# A nanobody against Mpal_0722, substitution by substitution

The nanobody in this study covers a largely helical surface of the UPF0305 protein Mpal_0722, from Methanomicrobiales. The surface mixes charged side chains, most of them acidic, with uncharged patches against which a binder can pack.

Target sequence: MNGSDLLLRIQSDLEEISGYTSRIAVEIPLRSEEPSTIISRLAVYNYQTYLEIRSLSGIAPDFEIDEKRLGQMYSVLAHYLDRYAPGNEDLHCYVTAISIYLTFIAHKPLHPPGSFSEEIQIVRRGSLYYCSGRRKFIRDNPSLCRFCVCQPA

Starting nanobody: QVQLQESGGGLVQAGGSLRLSCAASGRTFKVQAMGWFRQAPGKEREFVATIKVFDPDTYYTDSVKGRFTISRDNAKNTVYLQMNSLKPDDTAVYYCAASLSWSGNLRDESRYNYWGQGTQVTVSS

The two are predicted to dock like this:
Amino acid sequence: MNGSDLLLRIQSDLEEISGYTSRIAVEIPLRSEEPSTIISRLAVYNYQTYLEIRSLSGIAPDFEIDEKRLGQMYSVLAHYLDRYAPGNEDLHCYVTAISIYLTFIAHKPLHPPGSFSEEIQIVRRGSLYYCSGRRKFIRDNPSLCRFCVCQPA
Amino acid sequence: QVQLQESGGGLVQAGGSLRLSCAASGRTFKVQAMGWFRQAPGKEREFVATIKVFDPDTYYTDSVKGRFTISRDNAKNTVYLQMNSLKPDDTAVYYCAASLSWSGNLRDESRYNYWGQGTQVTVSS
Repeated sequence: MNGSDLLLRIQSDLEEISGYTSRIAVEIPLRSEEPSTIISRLAVYNYQTYLEIRSLSGIAPDFEIDEKRLGQMYSVLAHYLDRYAPGNEDLHCYVTAISIYLTFIAHKPLHPPGSFSEEIQIVRRGSLYYCSGRRKFIRDNPSLCRFCVCQPA
Repeated sequence: QVQLQESGGGLVQAGGSLRLSCAASGRTFKVQAMGWFRQAPGKEREFVATIKVFDPDTYYTDSVKGRFTISRDNAKNTVYLQMNSLKPDDTAVYYCAASLSWSGNLRDESRYNYWGQGTQVTVSS
């Protein structure tokens, strides 16, 4: 499949949870003054990514997607979300769609650039991203770091 | 919360061809594999073919190898079973099935969480 096929699939998945995304669409923009917590930073980053996905007309770079790597990421995401957010089907769909988009289409980190947390600092140098947390967190079981575009910092 | 809809069944003479389609809808983001099972009158449901959604591994029962081809259009969430050189022994209700399992034996019926209503394929001699 190519990038446009994947983008259409991601957009379709997000449409299936329109009730959930409608609720976060009200909550996130009205909380622009929210305290700068790790959870809030990730929620804002994911919502900005959701808006980016929704703004696209289904046109993405016409390049082939590595379908084996894509399938592996879907599988690890399912395992990851079952462990860390059990039972929240709408959140699972939302985070999965955003994470796949960031990795395979946008080529952006899974965490917001900058000082995300004490252990995760992400610096952009040219077209590459470097994550201080990658060496530690890639060893977690499960871990999404092997799919993240960030290099070790 | 996955719905599966089969189409393309019917009556065909021996040696002919049919193409079955299975469209998945609903919350399909967790589906890891889709496949086909069949049940002839008076027999247990048996595995026919399956395909992984994002890793194009395919699996076939021996009696259909070389005659049937499973394929997938990931953009449409649709799986196809191209059935060539049909024999009267292929007469059955064909069921589409979807698995949430990312590993294990995908020939095993117990791995499949969602099922279609089935489509009749009748091969006349």

Residues are numbered sequentially along each chain, not by an antibody scheme. At the outset, the binder's F29 in CDR1 rests on target H92, C93 and T96, while its neighbors R27 and K30 pair with nearby acidic groups. In CDR2, the binder's F54 lies against target R9, L70, G71 and Y74.

All structures and outcomes described here are computed, and none rests on a binding measurement. Each design is made from, and compared with, the best one so far, called the working design. Substitutions always refer to the binder.

## 1. K30G

K30 in CDR1 forms salt bridges with target D82 and E89, and both packs against and hydrogen-bonds to target H92. Replacing it with glycine gives a predicted loss. The variant cannot be placed reliably on the target. Glycine removes the charge and loosens the backbone, and either effect could be responsible.

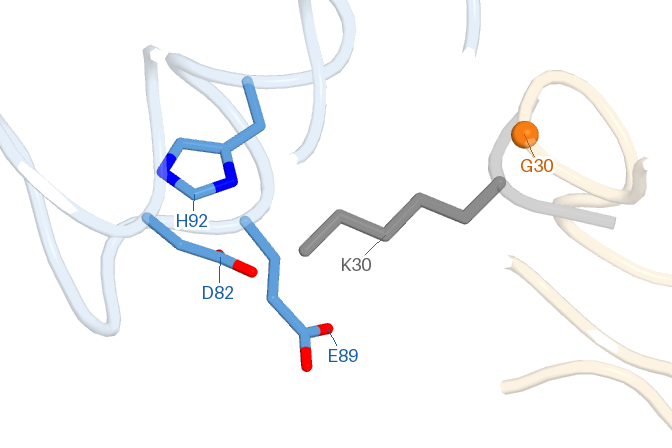
K30G beside target D82, E89 and H92, with the old side chain in gray, the new residue in orange and the target's residues in blue. Only one of the repeated predictions is pictured each time, with dashes for its possible hydrogen bonds; the description keeps to bonds found in a majority of the models.

## 2. G26L, R27E, F54Y and D55S

In CDR1, G26 grazes target E16 and R27 forms a salt bridge with target D90. In CDR2, F54 packs on its patch and shares a backbone hydrogen bond with target K68, which D55 only brushes. The design with all four replaced underperforms in silico. No dependable binding geometry emerges, and the loss cannot be assigned to any one substitution.

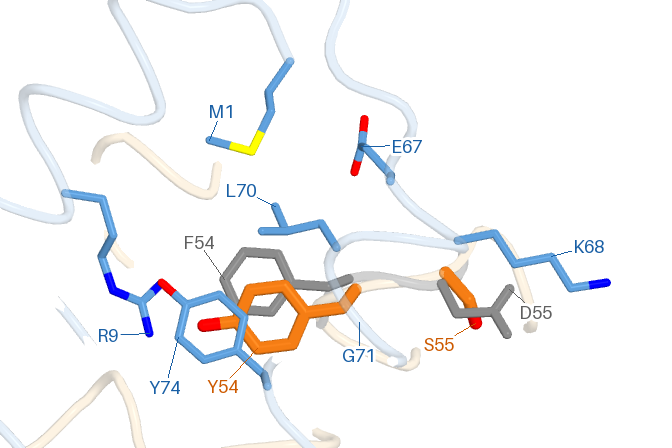
F54Y and D55S, overlaid on the working design's pose, near target R9, K68, L70, G71 and Y74.

## 3. R27E

Here the only change is a charge reversal at R27, the partner of target D90. The design is predicted to bind more weakly. Its position on the target is uncertain, but glutamate would probably turn an attraction into a repulsion. This may also account for some of the loss in design 2.

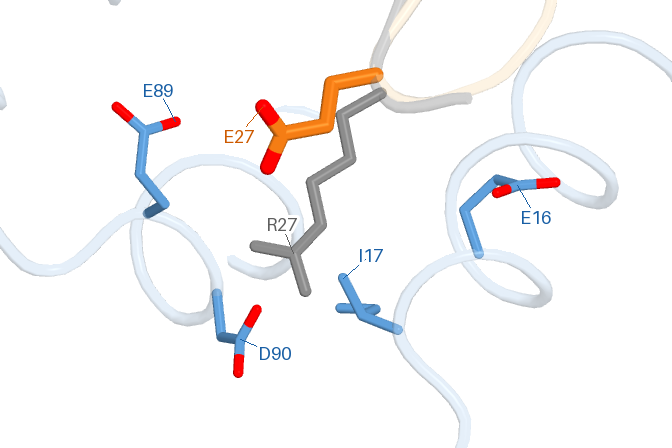
R27E, overlaid on the working design's pose, near target E16, I17, E89 and D90.

## 4. F54T

A small, polar threonine replaces the CDR2 ring that lies against target R9, L70, G71 and Y74. The substitution is predicted to be deleterious, so the starting nanobody remains the working design. There is no trustworthy pose to inspect. A glycine such as target G71 leaves a helix surface open to a broad side chain, and threonine is probably too small to cover it.

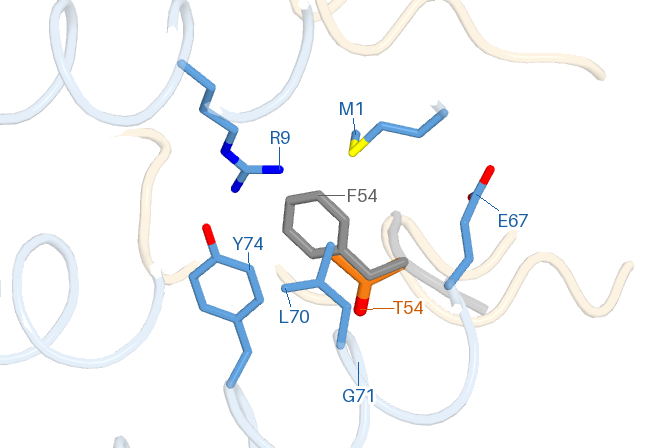
F54T with target R9, L70, G71 and Y74.

## 5. D55G and S103D

D55 in CDR2 makes only glancing contact with target K68, and S103 in CDR3 has no consistent partner. Together the substitutions bring a predicted gain, and both enter the working design.

G55 hydrogen-bonds through its backbone to target E67, while the backbone bond between F54 and target K68 disappears. D103 makes no lasting contact. Removing a carboxylate near target E67 and letting the loop adjust is a plausible explanation, although the two substitutions are not tested separately.

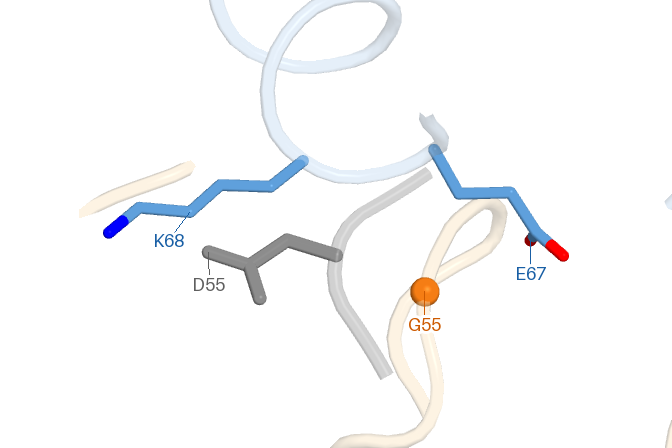
D55G with target E67 and K68.

## 6. V53E

V53 in CDR2 scarcely reaches target R9. With glutamate in its place, the nanobody is predicted to bind much more tightly, and it becomes the working design.

E53 packs against target R9 and forms a salt bridge with it. Elsewhere, the binder's Q32 meets target Y74, and W102 in CDR3 gains packing on target K68 and a backbone hydrogen bond to target S75. The links from binder T28 to target R9 and from binder R72 to target E67 are lost. The gain probably reflects both the new charge pair and this wider resettling.

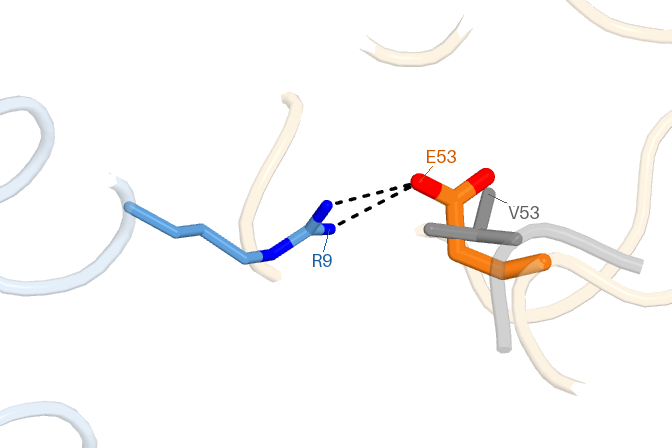
V53E with target R9.

## 7. Q32L

Q32 in CDR1 now rests on target Y74. Leucine at this position is predicted to boost binding and is carried forward. It packs on both Y74 and S75 of the target, although W102 loses its hydrogen bond to the latter. A nonpolar side chain likely suits the tyrosine ring better than an amide, which is costly to withdraw from water.

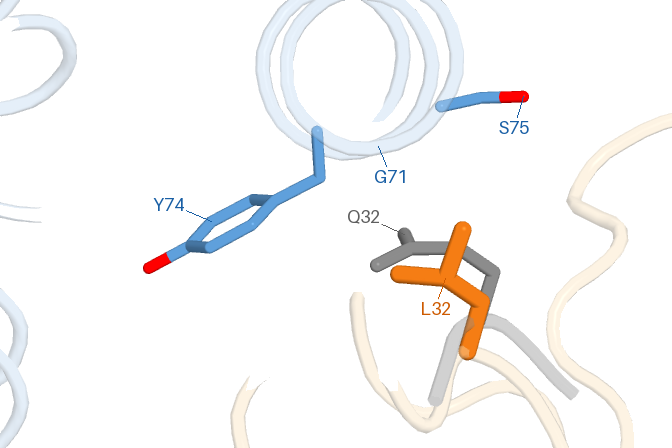
Q32L with target G71, Y74 and S75.

## 8. F54L and G55D

In the working design, F54 touches target M1, R9, E67, L70, G71 and Y74, and the G55 backbone bonds to target E67. Changing both produces a large predicted loss, and no reliable complex is obtained. Leucine may cover less surface than the ring, and aspartate may be repelled by target E67, but their shares cannot be separated.

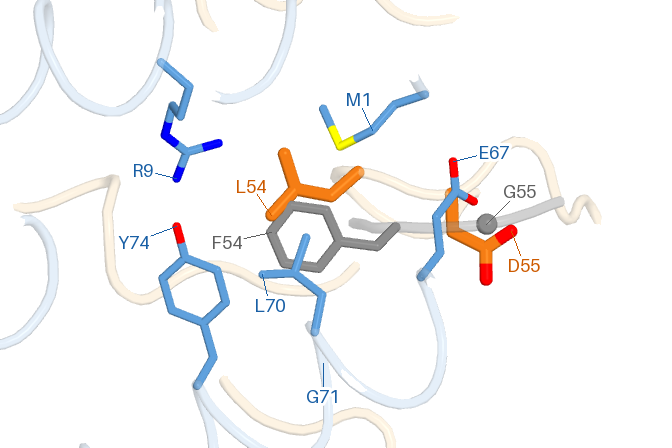
F54L and G55D with target R9, E67, L70, G71 and Y74.

## 9. K30R

K30, at this stage paired with target E89, is exchanged for another positive residue. The exchange is predicted to diminish binding. R30 forms its salt bridge with target D82 instead. Charge alone seems insufficient here, and lysine's reach and compact tip may fit the site better.

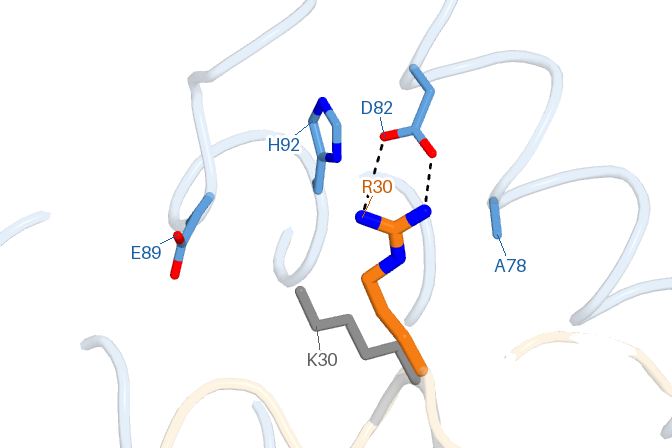
K30R with target A78, D82, E89 and H92.

## 10. L32Y and F54Q

L32 packs on target Y74 and S75, and F54 covers the adjoining patch around target G71. This design adds a ring at the first position and removes one from the second. It underperforms badly in silico, and its placement is unresolved. Tyrosine may crowd the helix, while glutamine may be a poor substitute for a nonpolar ring, as threonine appears to be in design 4.

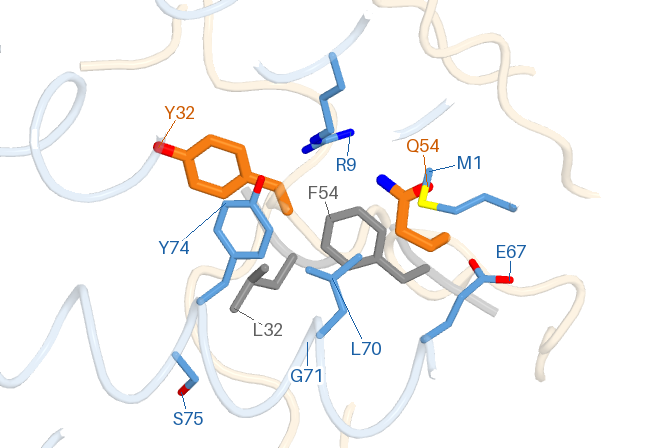
L32Y and F54Q, overlaid on the working design's pose, near target R9, L70, G71, Y74 and S75.

## 11. L32T and E53W

Threonine replaces the leucine on target Y74 and S75, and tryptophan replaces the glutamate paired with target R9. The combination is predicted to be strongly deleterious, leaving design 7 as the working design.

T32 holds no steady contact, and W53 packs on target R9 without a salt bridge. The binder's K30, F54 and W102 also lose contact with target E89, G71 and Q72, respectively. Lost packing and a lost charge pair may both contribute, with effects that spread across all three loops.

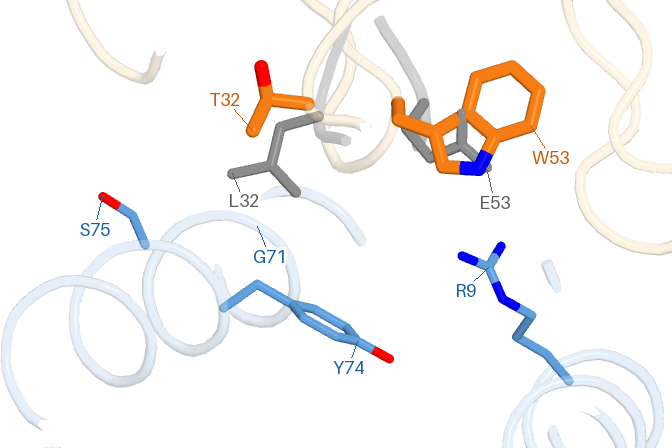
L32T and E53W with target R9, G71, Y74 and S75.

## 12. G26S, E53L, P56G and L100F

Of these residues, only E53 engages the target consistently, through R9. G26 in CDR1, P56 in CDR2 and L100 in CDR3 have no regular partners. The variant outperforms the working design in silico and takes its place.

S26 grazes target E16, L53 brushes target E67, and G56 and F100 make no stable contact. The salt bridge to target R9 is gone, but framework N77 regains a hydrogen bond to that residue. Framework R72 again pairs with target E67, and R27 adds a backbone hydrogen bond to target E16. The substituted residues' own contacts do not explain the gain, which may come from a shift in how the loops sit.

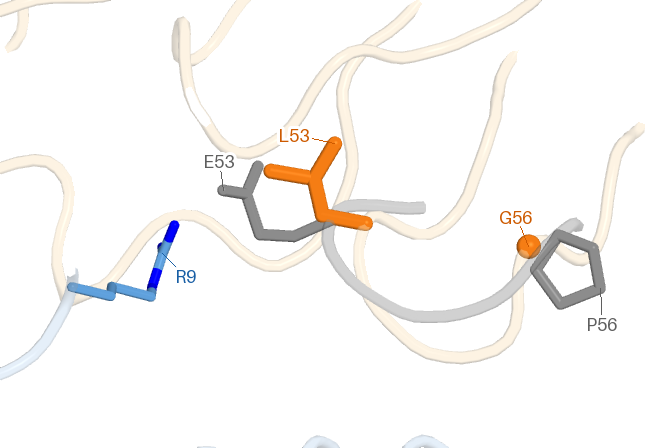
E53L and P56G with target R9.

## 13. S26G, L32Q, G55D and G56P

Four positions return to their starting residues. Beforehand, S26 lightly touches target E16, L32 packs on target Y74 and S75, G55 bonds to target E67, and G56 has no steady partner. The resulting design is predicted to bind far more weakly.

Q32 only skims the helix, and D55 brushes target K68 with no bond to E67. F54 loses target M1 and R9, and R27 loses its bond to target E16. New contacts from framework N74 and A75 apparently fail to compensate for the looser fit of CDR1 and CDR2.

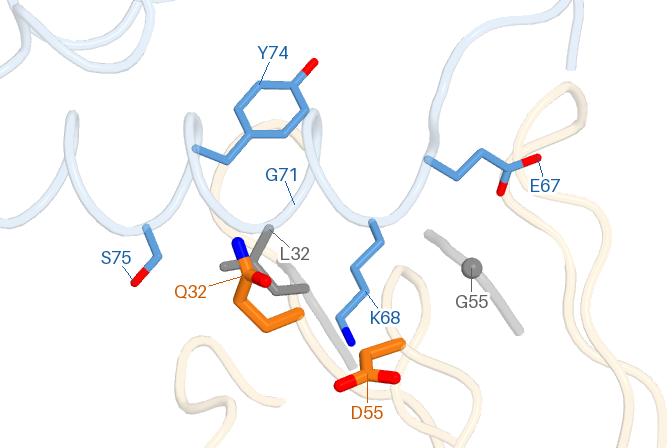
L32Q and G55D with target E67, K68, G71, Y74 and S75.

## 14. F29M

Flexible methionine replaces the CDR1 ring that sits on target H92, C93 and T96. The predicted loss is large.

M29 keeps target C93 and T96 and reaches D13 and A97, but gives up H92. The binder's R27 loses its links to target E16 and D90, and N77 its bond to target R9. The rigid ring probably both fills its own site and holds neighboring polar groups in register.

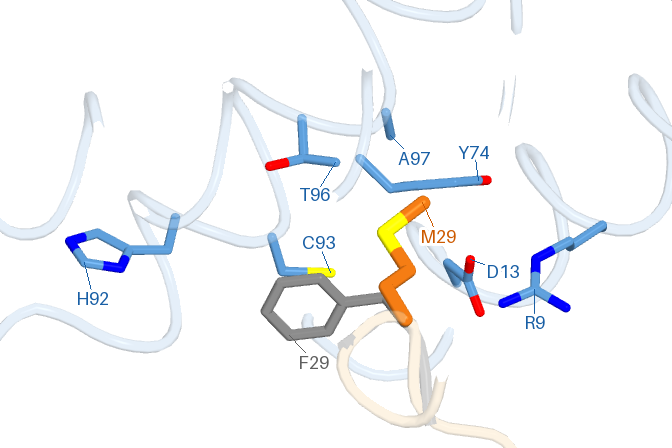
F29M with target D13, H92, C93, T96 and A97.

## 15. L32Q

The leucine on target Y74 and S75 reverts to glutamine, this time alone. The substitution is predicted to diminish binding and is not kept.

Q32 makes only marginal contact with target G71, Y74 and S75, and W102 loses target Q72, although framework D73 and N74 gain contacts near the target's N-terminus. The result mirrors design 7 and supports a preference for nonpolar packing here. The larger loss in design 13 suggests that its other reversions carry an added cost.

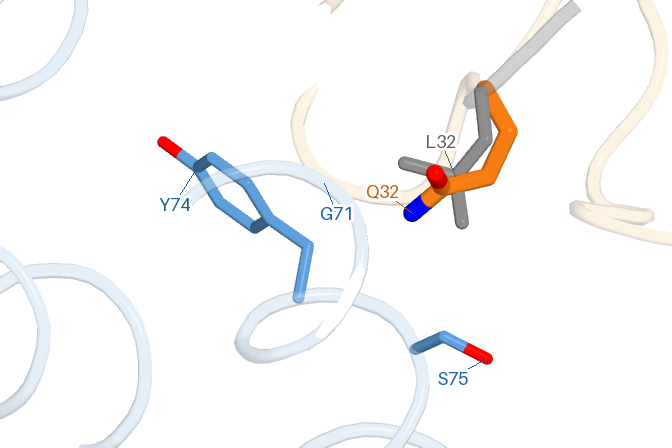
L32Q with target G71, Y74 and S75.

## What the target asks of a binder

Design 12 is the best overall, with a large predicted gain over the starting nanobody. It carries G26S, Q32L, V53L, D55G, P56G, L100F and S103D.

Final sequence: QVQLQESGGGLVQAGGSLRLSCAASSRTFKVLAMGWFRQAPGKEREFVATIKLFGGDTYYTDSVKGRFTISRDNAKNTVYLQMNSLKPDDTAVYYCAASFSWDGNLRDESRYNYWGQGTQVTVSS

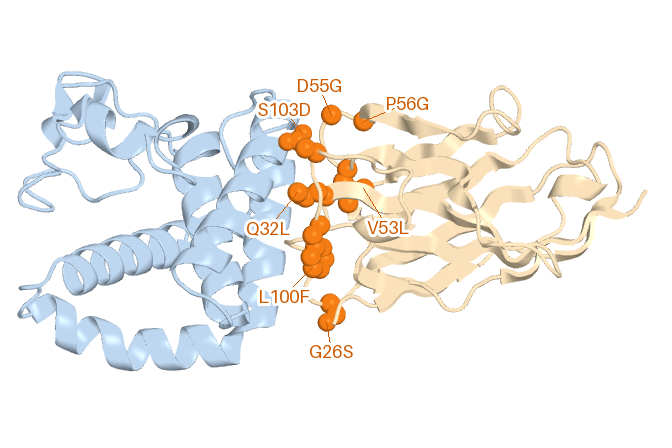
The final complex, with the target in pale blue, the binder in pale orange and the side chains that differ from the start as orange spheres.

The predictions favor two phenylalanine anchors, F29 on target H92, C93 and T96, and F54 on the patch around target L70, G71 and Y74. A medium-sized nonpolar residue, L32, extends the packing to target S75. The binder's W102 covers target K68, G71, Q72 and S75, though it is never varied.

Around these anchors, the predictions favor positive side chains facing the target's acids, with arginine at binder position 27 for D90 and lysine at 30 for E89. Glycine at 55 allows a backbone bond to target E67, although its support comes only from combined substitutions. Position 53 has more than one solution: glutamate can pair with target R9, while leucine serves alongside the other changes of design 12, where framework N77 and R72 engage target R9 and E67.

The changes to avoid, on these predictions, are replacing either anchor ring, putting a polar residue at 32, reversing the charge at 27, exchanging K30 even for arginine, and probably restoring aspartate at 55.